Side-chain changes at a nanobody interface with a Photorhabdus protein

The target, a protein or protein domain from Photorhabdus luminescens subsp. laumondii TTO1: MHNDKTDAYVKRFNQVFNYIERHLDEPLTLEQLSEVANFSRYHFHRQFANYCGIPVGRYIQLMRLKRASYLHYLNFVHEVATHELLTDIYLPLK

The starting binder, a 114-residue nanobody: DVQLQESGGGLVQAGGSLRLSCAASGSIRSFFNVGWWRQAPGKEREFVARIILGSETDLADSVKGRFTISIDSAENTLALQMNRLKPEDTAVYYCFALDNGFYWGQGTQVTVSS

Predicted structure:
Amino acid sequence: MHNDKTDAYVKRFNQVFNYIERHLDEPLTLEQLSEVANFSRYHFHRQFANYCGIPVGRYIQLMRLKRASYLHYLNFVHEVATHELLTDIYLPLK
Amino acid sequence: DVQLQESGGGLVQAGGSLRLSCAASGSIRSFFNVGWWRQAPGKEREFVARIILGSETDLADSVKGRFTISIDSAENTLALQMNRLKPEDTAVYYCFALDNGFYWGQGTQVTVSS
């Protein structure tokens, strides 16, 4: 019984994470996400922060920045490929 | 898929210390947070400590002042230094990471004898 509570939250939040990833380029609201998790908006917001350590709004912002930064990195690597990459290829590492 | 593997668990007397380590298949600093949860028999898994965005630490009240969490970038490991251990710290300790979802290790047993 006690393990079911943590497992239930993990399963519901995995559904939320999947939903966020699929809809990252679209507006996302607390109402939509709480409905995906089948929680009230207040309960969802509180439990998301408890389990994730950051509010869901900040998580979404960070996911969007991470996607944008990855795309900028890919563009930067293509631009640098005509010259020389400054990273692991040339560094003497143990 | 992110894979996490804990090590460093064992048996220790009350008042003693242990250091847990968690190895990751990807760069630990790339996760939104990394940390430790624990589960005693018959109890819910509970939060212990985490590092948010590679810098901000968060510890459960029950372990503040006794546990320290850190990232070793050279070894790409997460560590939990546990000092002044108490019998109530007895649990399976799980490494976890948050990225596009929750990722958990298999756990390592810590047993604190009185």
């Amino acid at each position: 019984m006690h393990n079911d509570k943590t497992d239930a939250y993990v399963k519901r939040f995995n559904q939320v994470f999947n939903y966020i990833e699929r809809h990252l380029d679209e507006p996302l609201t607390l109402e939509q996400l709480s409905e995906v998790a089948n929680f009230s908006r207040y309960h969802f917001h509180r439990q998301f922060a408890n389990y994730c350590g950051i509010p869901v709004g900040r998580y979404i912002q960070l996911m969007r920045l991470k996607r944008a930064s990855y795309l900028h990195y890919l563009n930067f690597v293509h631009e640098v490929a005509t010259h020389e990459l400054l990273t692991d290829i040339y560094l003497p590492l143990k | 898929d992110v894979q996490l593997q804990e090590s460093g668990g064992g048996l220790v007397q009350a008042g003693g210390s242990l250091r847990l380590s968690c190895a990751a298949s990807g760069s630990i600093r790339s996760f939104f947070n990394v940390g430790w949860w624990r589960q005693a028999p018959g109890k819910e898994r509970e939060f212990v400590a985490r590092i948010i965005l590679g810098s901000e630490t968060d510890l459960a009240d029950s372990v503040k002042g006794r546990f320290t969490i850190s990232i070793d970038s050279a070894e790409n490991t997460l560590a939990l230094q546990m000092n002044r251990l108490k019998p109530e710290d007895t649990a399976v300790y799980y490494c976890f990471a948050l990225d596009n979802g929750f990722y958990w290790g298999q756990g390592t047993q810590v047993t604190v004898s009185s």

The site is mostly helical. It includes the target's nonpolar Val10, Phe13, Phe17, Tyr51, Cys52, Tyr59, Leu62 and Met63, along with the charged Lys5 and Lys66. The binder meets it with all three CDR loops and part of its framework. Numbering is sequential along each chain and follows no antibody scheme. All structures and binding effects here are computed, and none is measured. Each mutant is made from, and compared with, the best design so far, called the baseline.

The first mutant, R50S/G101S, is predicted to destabilize the complex greatly. In the baseline, the binder's Arg50 in CDR2 hydrogen-bonds to the backbone of target Asn50 and packs against target Gly53. Binder Gly101 in CDR3 only grazes the target's Phe17 and Tyr59. Serine probably lacks arginine's reach, but the mutant has no reliable pose in which to check this.

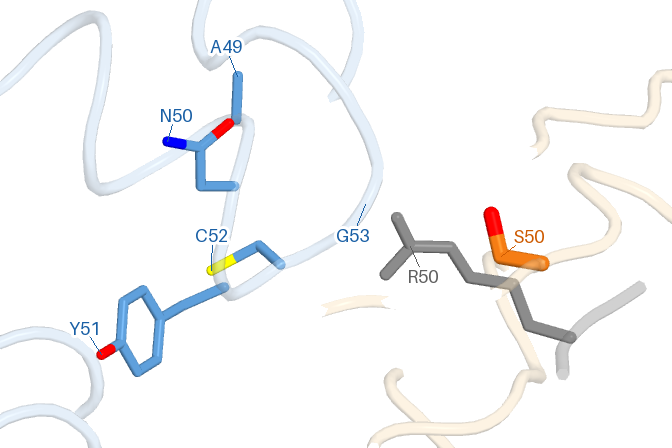
R50S beside target Asn50, Tyr51 and Gly53, with the old side chain in gray, the new one in orange and target residues in blue. Here and below, any dashes link polar atoms that lie close in one sampled model; a bond that most other predictions lack is treated as absent in the text.

N33E/F102Y is computed to be highly unfavorable and yields no dependable placement. The binder's Asn33 in CDR1 hydrogen-bonds to the backbone of target Cys52, while its Phe102 in CDR3 lies against the target's Val10, Phe13, Phe17, Tyr51 and Cys52. Glutamate cannot donate a hydrogen bond as asparagine can, and tyrosine brings a hydroxyl to a greasy patch. Either could be costly.

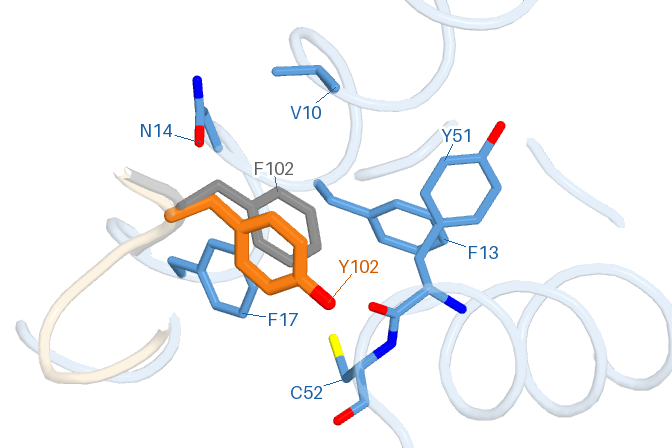
F102Y laid onto the baseline pose, among target Val10, Phe13, Phe17 and Tyr51.

For N33Y/I52V, the prediction is severe damage to the complex. Tyrosine puts a large ring where the binder's small Asn33 meets the target backbone, and valine shortens binder Ile52, a CDR2 residue resting on target Gly53. Crowding at position 33 is plausible, though the mutant's placement is too uncertain to show it.

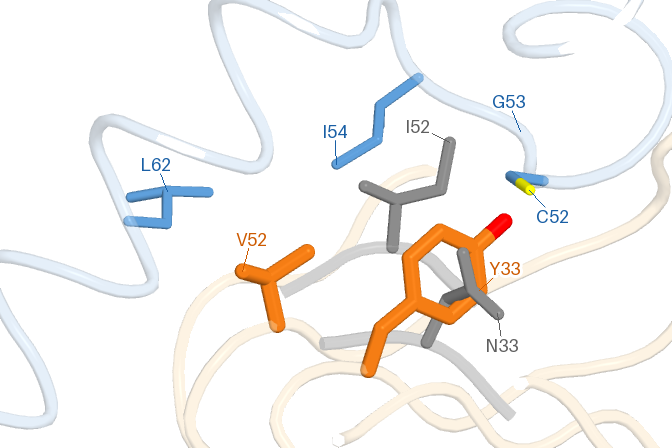
N33Y and I52V near target Cys52, Gly53 and Ile54.

R50I/G101I is predicted to be very damaging, again without a trustworthy pose. An isoleucine side chain cannot replace the binder arginine's hydrogen bond to target Asn50. At binder position 101, it also puts branched bulk into a loop that may need glycine's flexibility.

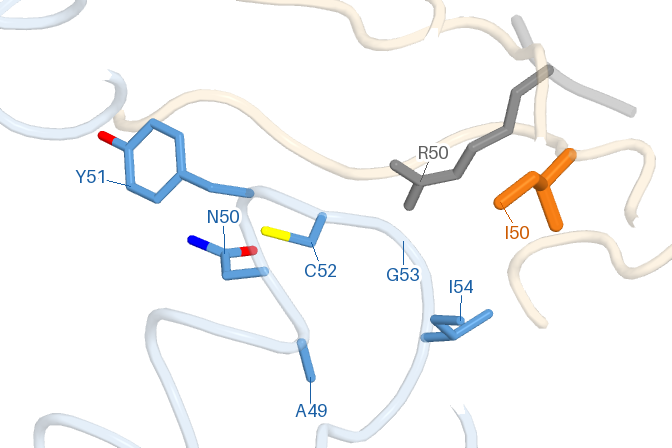
R50I beside target Asn50, Cys52 and Gly53.

S30A/R50T/I52V also comes out as strongly unfavorable in the computation, with no clear binding mode. The binder's Ser30 in CDR1 has no steady contact to lose, so suspicion falls on the shortened CDR2 side chains facing target Asn50 and Gly53. Gly101 is intact here, which adds to the case that Arg50 matters. The baseline remains the starting design.

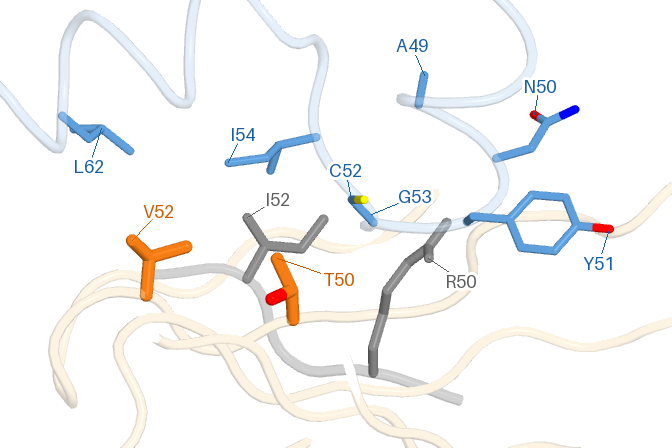
R50T and I52V near target Asn50, Gly53 and Ile54.

L98F/D99L/F102L is predicted to stabilize the complex and becomes the baseline. All three edits lie in CDR3. The binder's Phe98 covers the same target residues as leucine did: Phe17, Cys52 and Tyr59. Its Leu102 keeps the target's Val10, Phe13 and Phe17 but leaves Tyr51 and Cys52. Framework Phe96 and CDR1 Asn33 of the binder now make new contacts with those two, while Arg50 slips off target Gly53.

Replacing binder Asp99 gives up a salt bridge to target Lys66 and a backbone hydrogen bond to target Tyr59. The salt bridge thus seems dispensable, perhaps because exposed ion pairs compete with water. The gain may come from repacking, but no single edit can be credited.

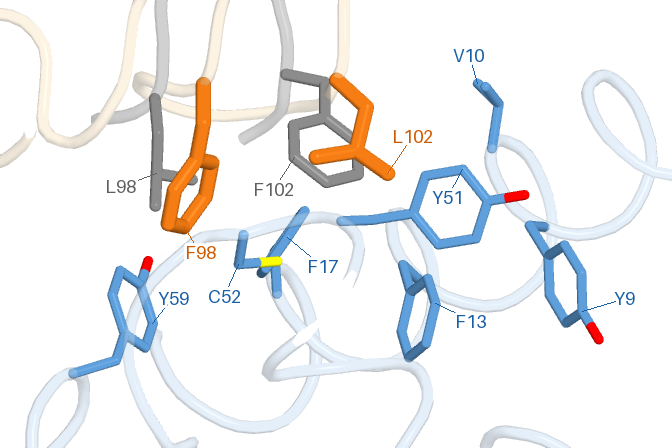
F102L and L98F against target Val10, Phe13, Phe17, Cys52 and Tyr59.

F98L/L102I is computed to be favorable, and both edits are carried forward. The pose shifts. The binder's restored Leu98 adds target Ile54 to Phe17, Cys52 and Tyr59, and its Ile102 holds target Val10 and Phe17 while trading Phe13 for Cys52. Binder Leu99 recovers the backbone hydrogen bond to target Tyr59, and Arg50 returns to target Gly53, although binder Asn33 and Ile52 lose contacts. Two aliphatic side chains may let the loop settle more closely on this nonpolar surface.

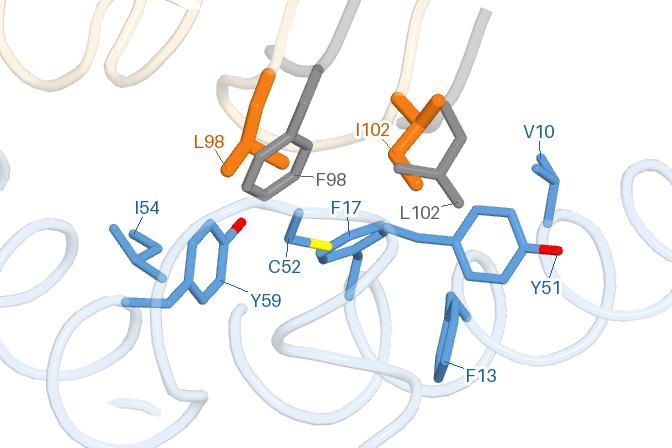
L102I and F98L against target Val10, Phe17, Cys52, Ile54 and Tyr59.

L98A/G101S/I102L is predicted to destabilize the complex sharply. The binder's Ala98 only skims the target's Tyr51 and Cys52, abandoning Phe17, Ile54 and Tyr59. In a shifted pose, binder Ser101 and the backbone of Leu102 hydrogen-bond to target Asn14. Leu102 has already appeared in an improved design, so the likelier costs are the gap at 98 and the loss of glycine, which the new hydrogen bonds apparently cannot repay.

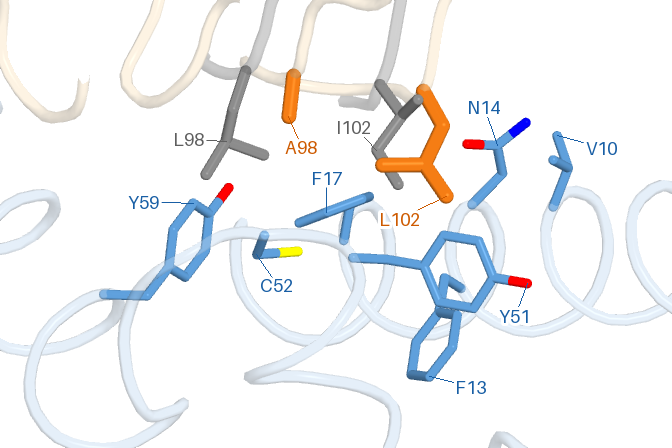
I102L and L98A near target Val10, Asn14, Phe17 and Cys52.

N33T/L99G is predicted to be advantageous and gives the new baseline. The binder's Thr33 preserves the hydrogen bond to the backbone of target Cys52 and also packs on that residue, as suits a short side chain bearing both a hydroxyl and a methyl. Binder Gly99 gives up leucine's contact with target Lys66 but keeps the bond to target Tyr59, which needs only backbone. Closer packing, a freer loop or both may explain the gain.

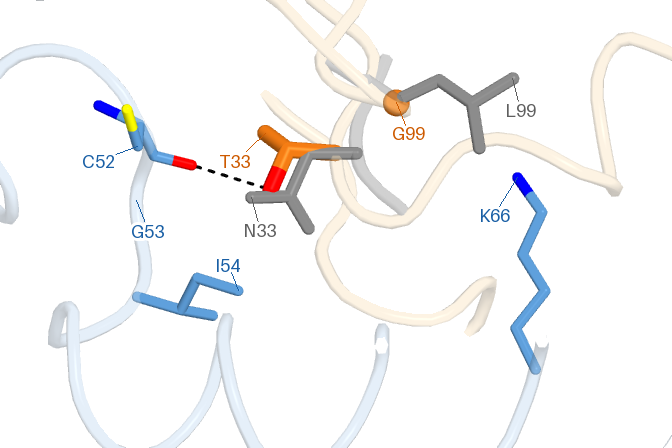
L99G and N33T near target Cys52, Gly53 and Lys66.

With S30Y/L98Q, the computed effect is strongly unfavorable. The binder's Tyr30 merely brushes target Lys66. Its Gln98 stays against the target's Phe17 and Cys52 and hydrogen-bonds to Tyr59, but no longer packs on Ile54 or Tyr59. The framework's Glu44 and Arg45 also lose their packing on target Lys5 and Thr6. Shielding an amide from water probably costs more than the new bond returns.

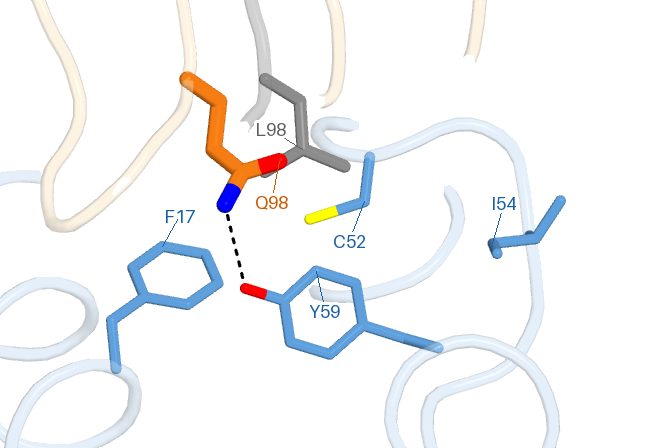
L98Q among target Phe17, Cys52, Ile54 and Tyr59.

F32S/N100F is predicted to do major damage. The binder's Phe32 in CDR1 spans the target's Tyr59, Leu62 and Met63, whereas serine reaches only Leu62. In CDR3, binder Asn100 has only glancing contacts, and its replacement Phe100 packs on target Glu21, Leu24 and Met63. A ring added there does not seem to make up for the one removed.

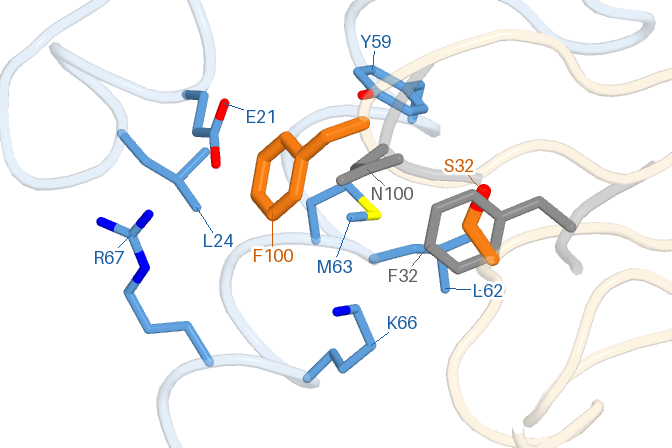
N100F and F32S near target Glu21, Leu24, Tyr59, Leu62 and Met63.

F96V/L98S is computed to be unfavorable, by a clear but not drastic margin. The binder's Val96 is too short to keep phenylalanine's contact with target Tyr51. Its Ser98 packs on target Cys52 and hydrogen-bonds to that backbone, but leaves the target's Phe17, Ile54 and Tyr59. Lost nonpolar packing is the probable cost. The contacts do not explain why this mutant suffers less than the one with Ala98.

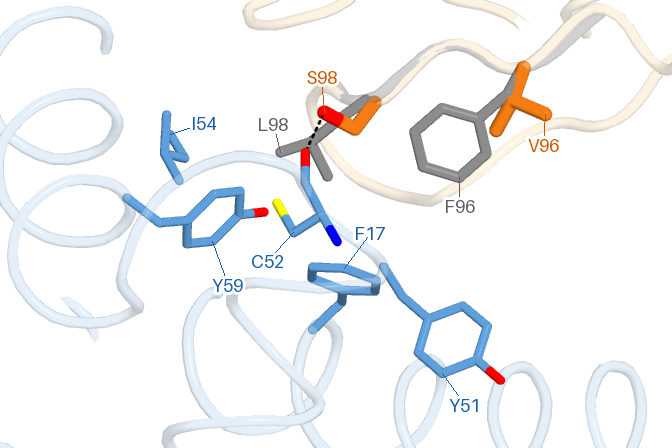
L98S and F96V near target Phe17, Tyr51, Cys52 and Tyr59.

A large predicted destabilization follows from L98W/G101M. The binder's Trp98 retains all of leucine's partners and reaches target Phe48, while its Met101 packs on target Asn14. However, binder Gly99 loses its hydrogen bond to target Tyr59, Phe32 leaves target Leu62, and Thr33 stops packing on target Cys52. The added bulk may push neighboring residues out of place, so more contact at one position need not improve the whole.

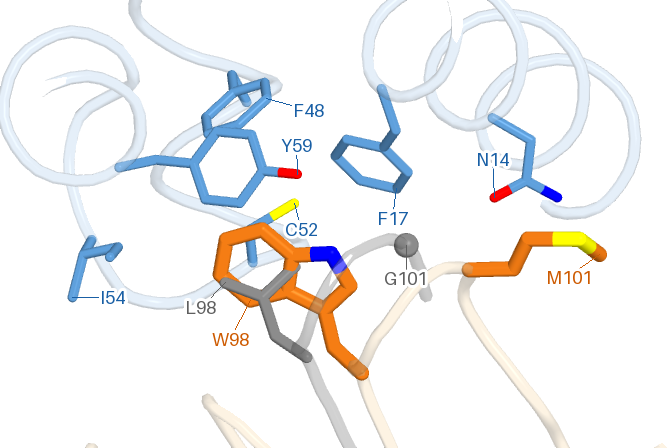
L98W and G101M near target Asn14, Phe17, Phe48 and Tyr59.

S30G/F32L/F96L is predicted to be highly damaging. The binder's Leu32 keeps the target's Tyr59 and Leu62 but misses Met63, and its Leu96 hardly reaches target Tyr51. Binder Gly30 offers only a faint contact with target Lys66. Both leucines are nonpolar, which suggests that the size or flat shape of the rings matters too.

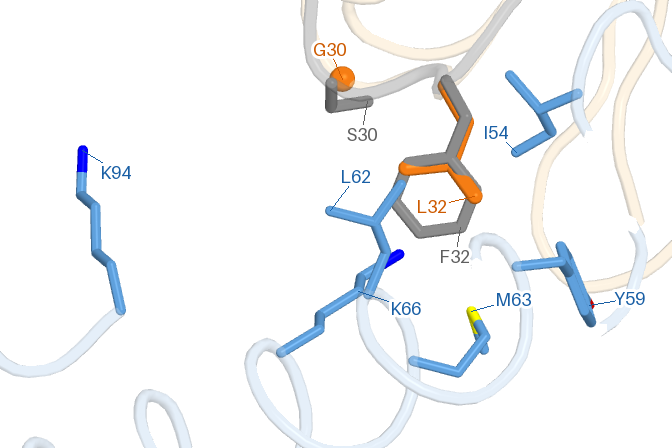
F32L and S30G near target Tyr59, Leu62, Met63 and Lys66.

The computation finds S27V/F32L very unfavorable as well. Binder position 27 in CDR1 makes no steady contact before or after, so this comes close to testing F32L alone, although an effect on loop shape remains possible. Leu32 gains target Ile54 but again loses target Met63, and binder Thr33 loses its packing on target Cys52. Phenylalanine appears better able to span this patch.

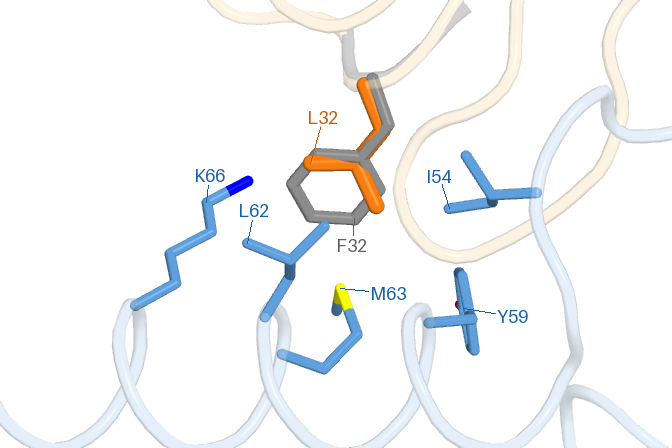
F32L among target Ile54, Tyr59, Leu62 and Met63.

S27A/N100T/I102V is predicted to destabilize the complex, though less severely. The binder's Ala27 stays clear of the target, and its Thr100 packs on target Met63. Binder Val102 keeps the target's Phe17 and gains Tyr51 but loses Val10, Phe13 and Cys52. Framework Arg45 and Trp104 also come away from the target helix carrying Thr6 and Val10. Valine, one carbon smaller than isoleucine, may be too short to hold that side of the interface.

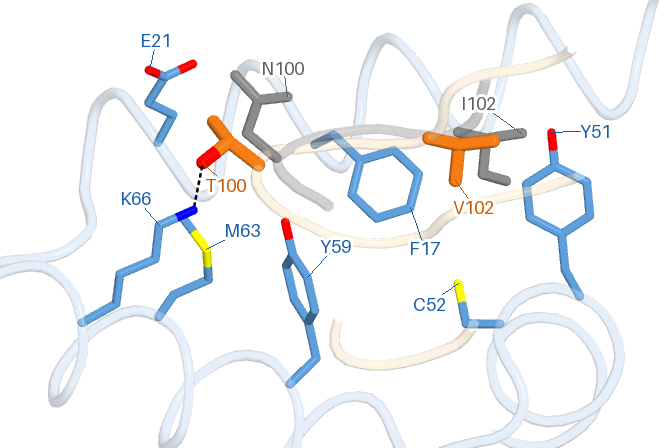
I102V and N100T near target Phe17, Tyr51, Cys52 and Met63.

F32Y/L98E is computed to be deeply unfavorable, and no convincing pose emerges. Glutamate would put a charge where binder Leu98 sits among the target's Phe17, Cys52, Ile54 and Tyr59, a likely heavy penalty. The effect of the added hydroxyl at binder position 32 cannot be separated from it.

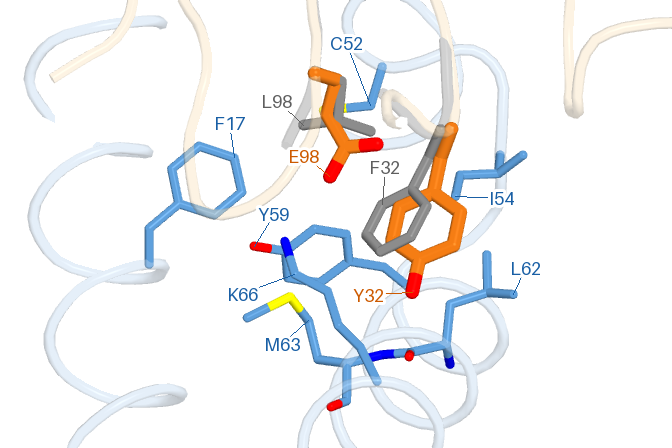
F32Y and L98E laid onto the baseline pose, near target Phe17, Tyr59, Leu62 and Met63.

For R50S/L98R/G101L, severe destabilization is predicted, with the binder's placement unresolved. The mutant removes the arginine that bonds to target Asn50, brings a positive charge to the nonpolar patch around target Phe17, and replaces the CDR3 glycine at 101. Any of these could contribute.

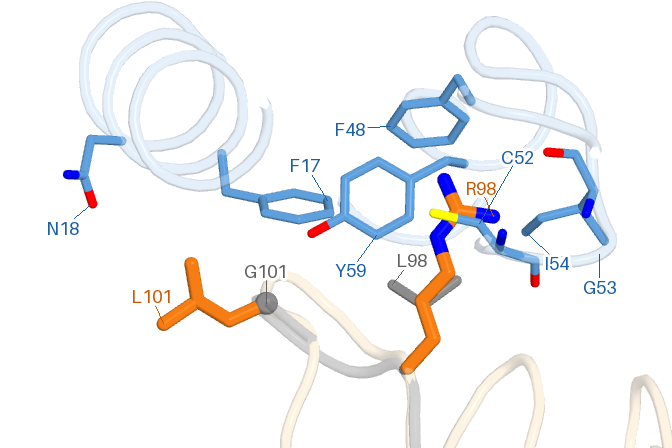
L98R and G101L laid onto the baseline pose, near target Phe17, Asn18, Cys52 and Tyr59.

T33L/L98R is predicted to be extremely damaging and likewise has no credible pose. Leucine lacks the hydroxyl that lets binder Thr33 hydrogen-bond to target Cys52. Arginine at binder position 98 probably faces the same difficulty as glutamate, since either charge is hard to bury.

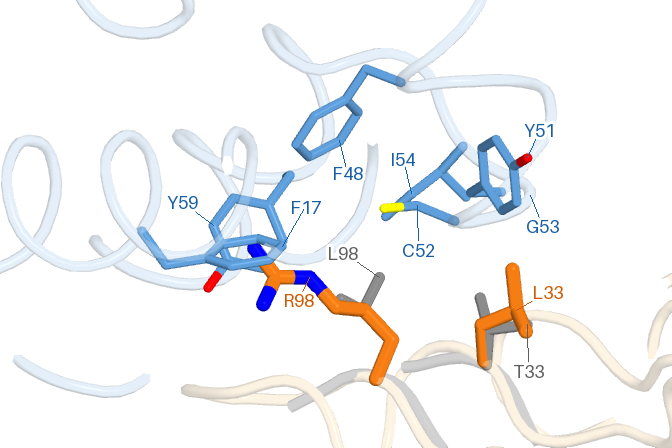
L98R and T33L laid onto the baseline pose, near target Phe17, Cys52, Ile54 and Tyr59.

The best design overall is the baseline set by N33T/L99G. It differs from the start by N33T/D99G/F102I, has a confidently modelled interface, and is predicted to form a much more stable complex.

Its sequence: DVQLQESGGGLVQAGGSLRLSCAASGSIRSFFTVGWWRQAPGKEREFVARIILGSETDLADSVKGRFTISIDSAENTLALQMNRLKPEDTAVYYCFALGNGIYWGQGTQVTVSS

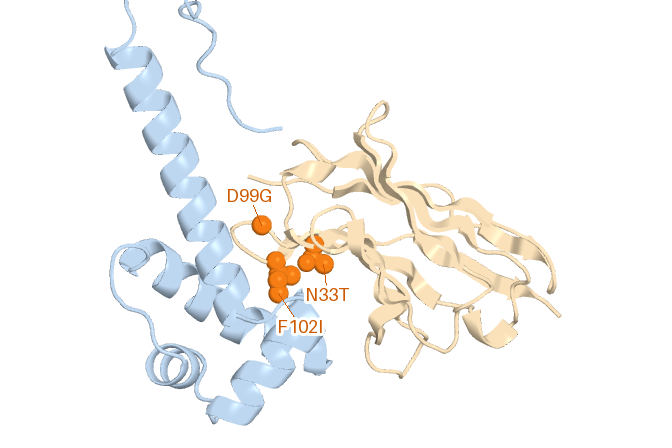
The whole final complex, with the target in pale blue, the binder in pale orange and the side chains that differ from the start as orange spheres.

The predictions favor a binder that covers this target's nonpolar surface with closely sized side chains. Leucine at binder position 98 suits the patch of target Phe17, Cys52, Ile54 and Tyr59, with phenylalanine also workable. Isoleucine at 102 covers the target's Val10, Phe13, Phe17 and Cys52. Phenylalanine is favored at 32, across target Tyr59, Leu62 and Met63, and at 96, against target Tyr51. The binder's Trp37, Leu53 and Trp104 add packing but remain untested.

The favored polar contacts involve backbone. They come from a short donor such as threonine at binder position 33 for target Cys52, arginine at 50 for target Asn50, and the binder's own main chain at 99 for target Tyr59, where glycine suffices and no salt bridge is needed.

The predictions argue against tiny, polar, charged or tryptophan-sized side chains at 98, bulk or charge at 33, smaller residues at 32, 96 or 102, and replacing the binder's Arg50 or Gly101. Because every mutant combines edits, each of these preferences is an inference from the pattern across mutants.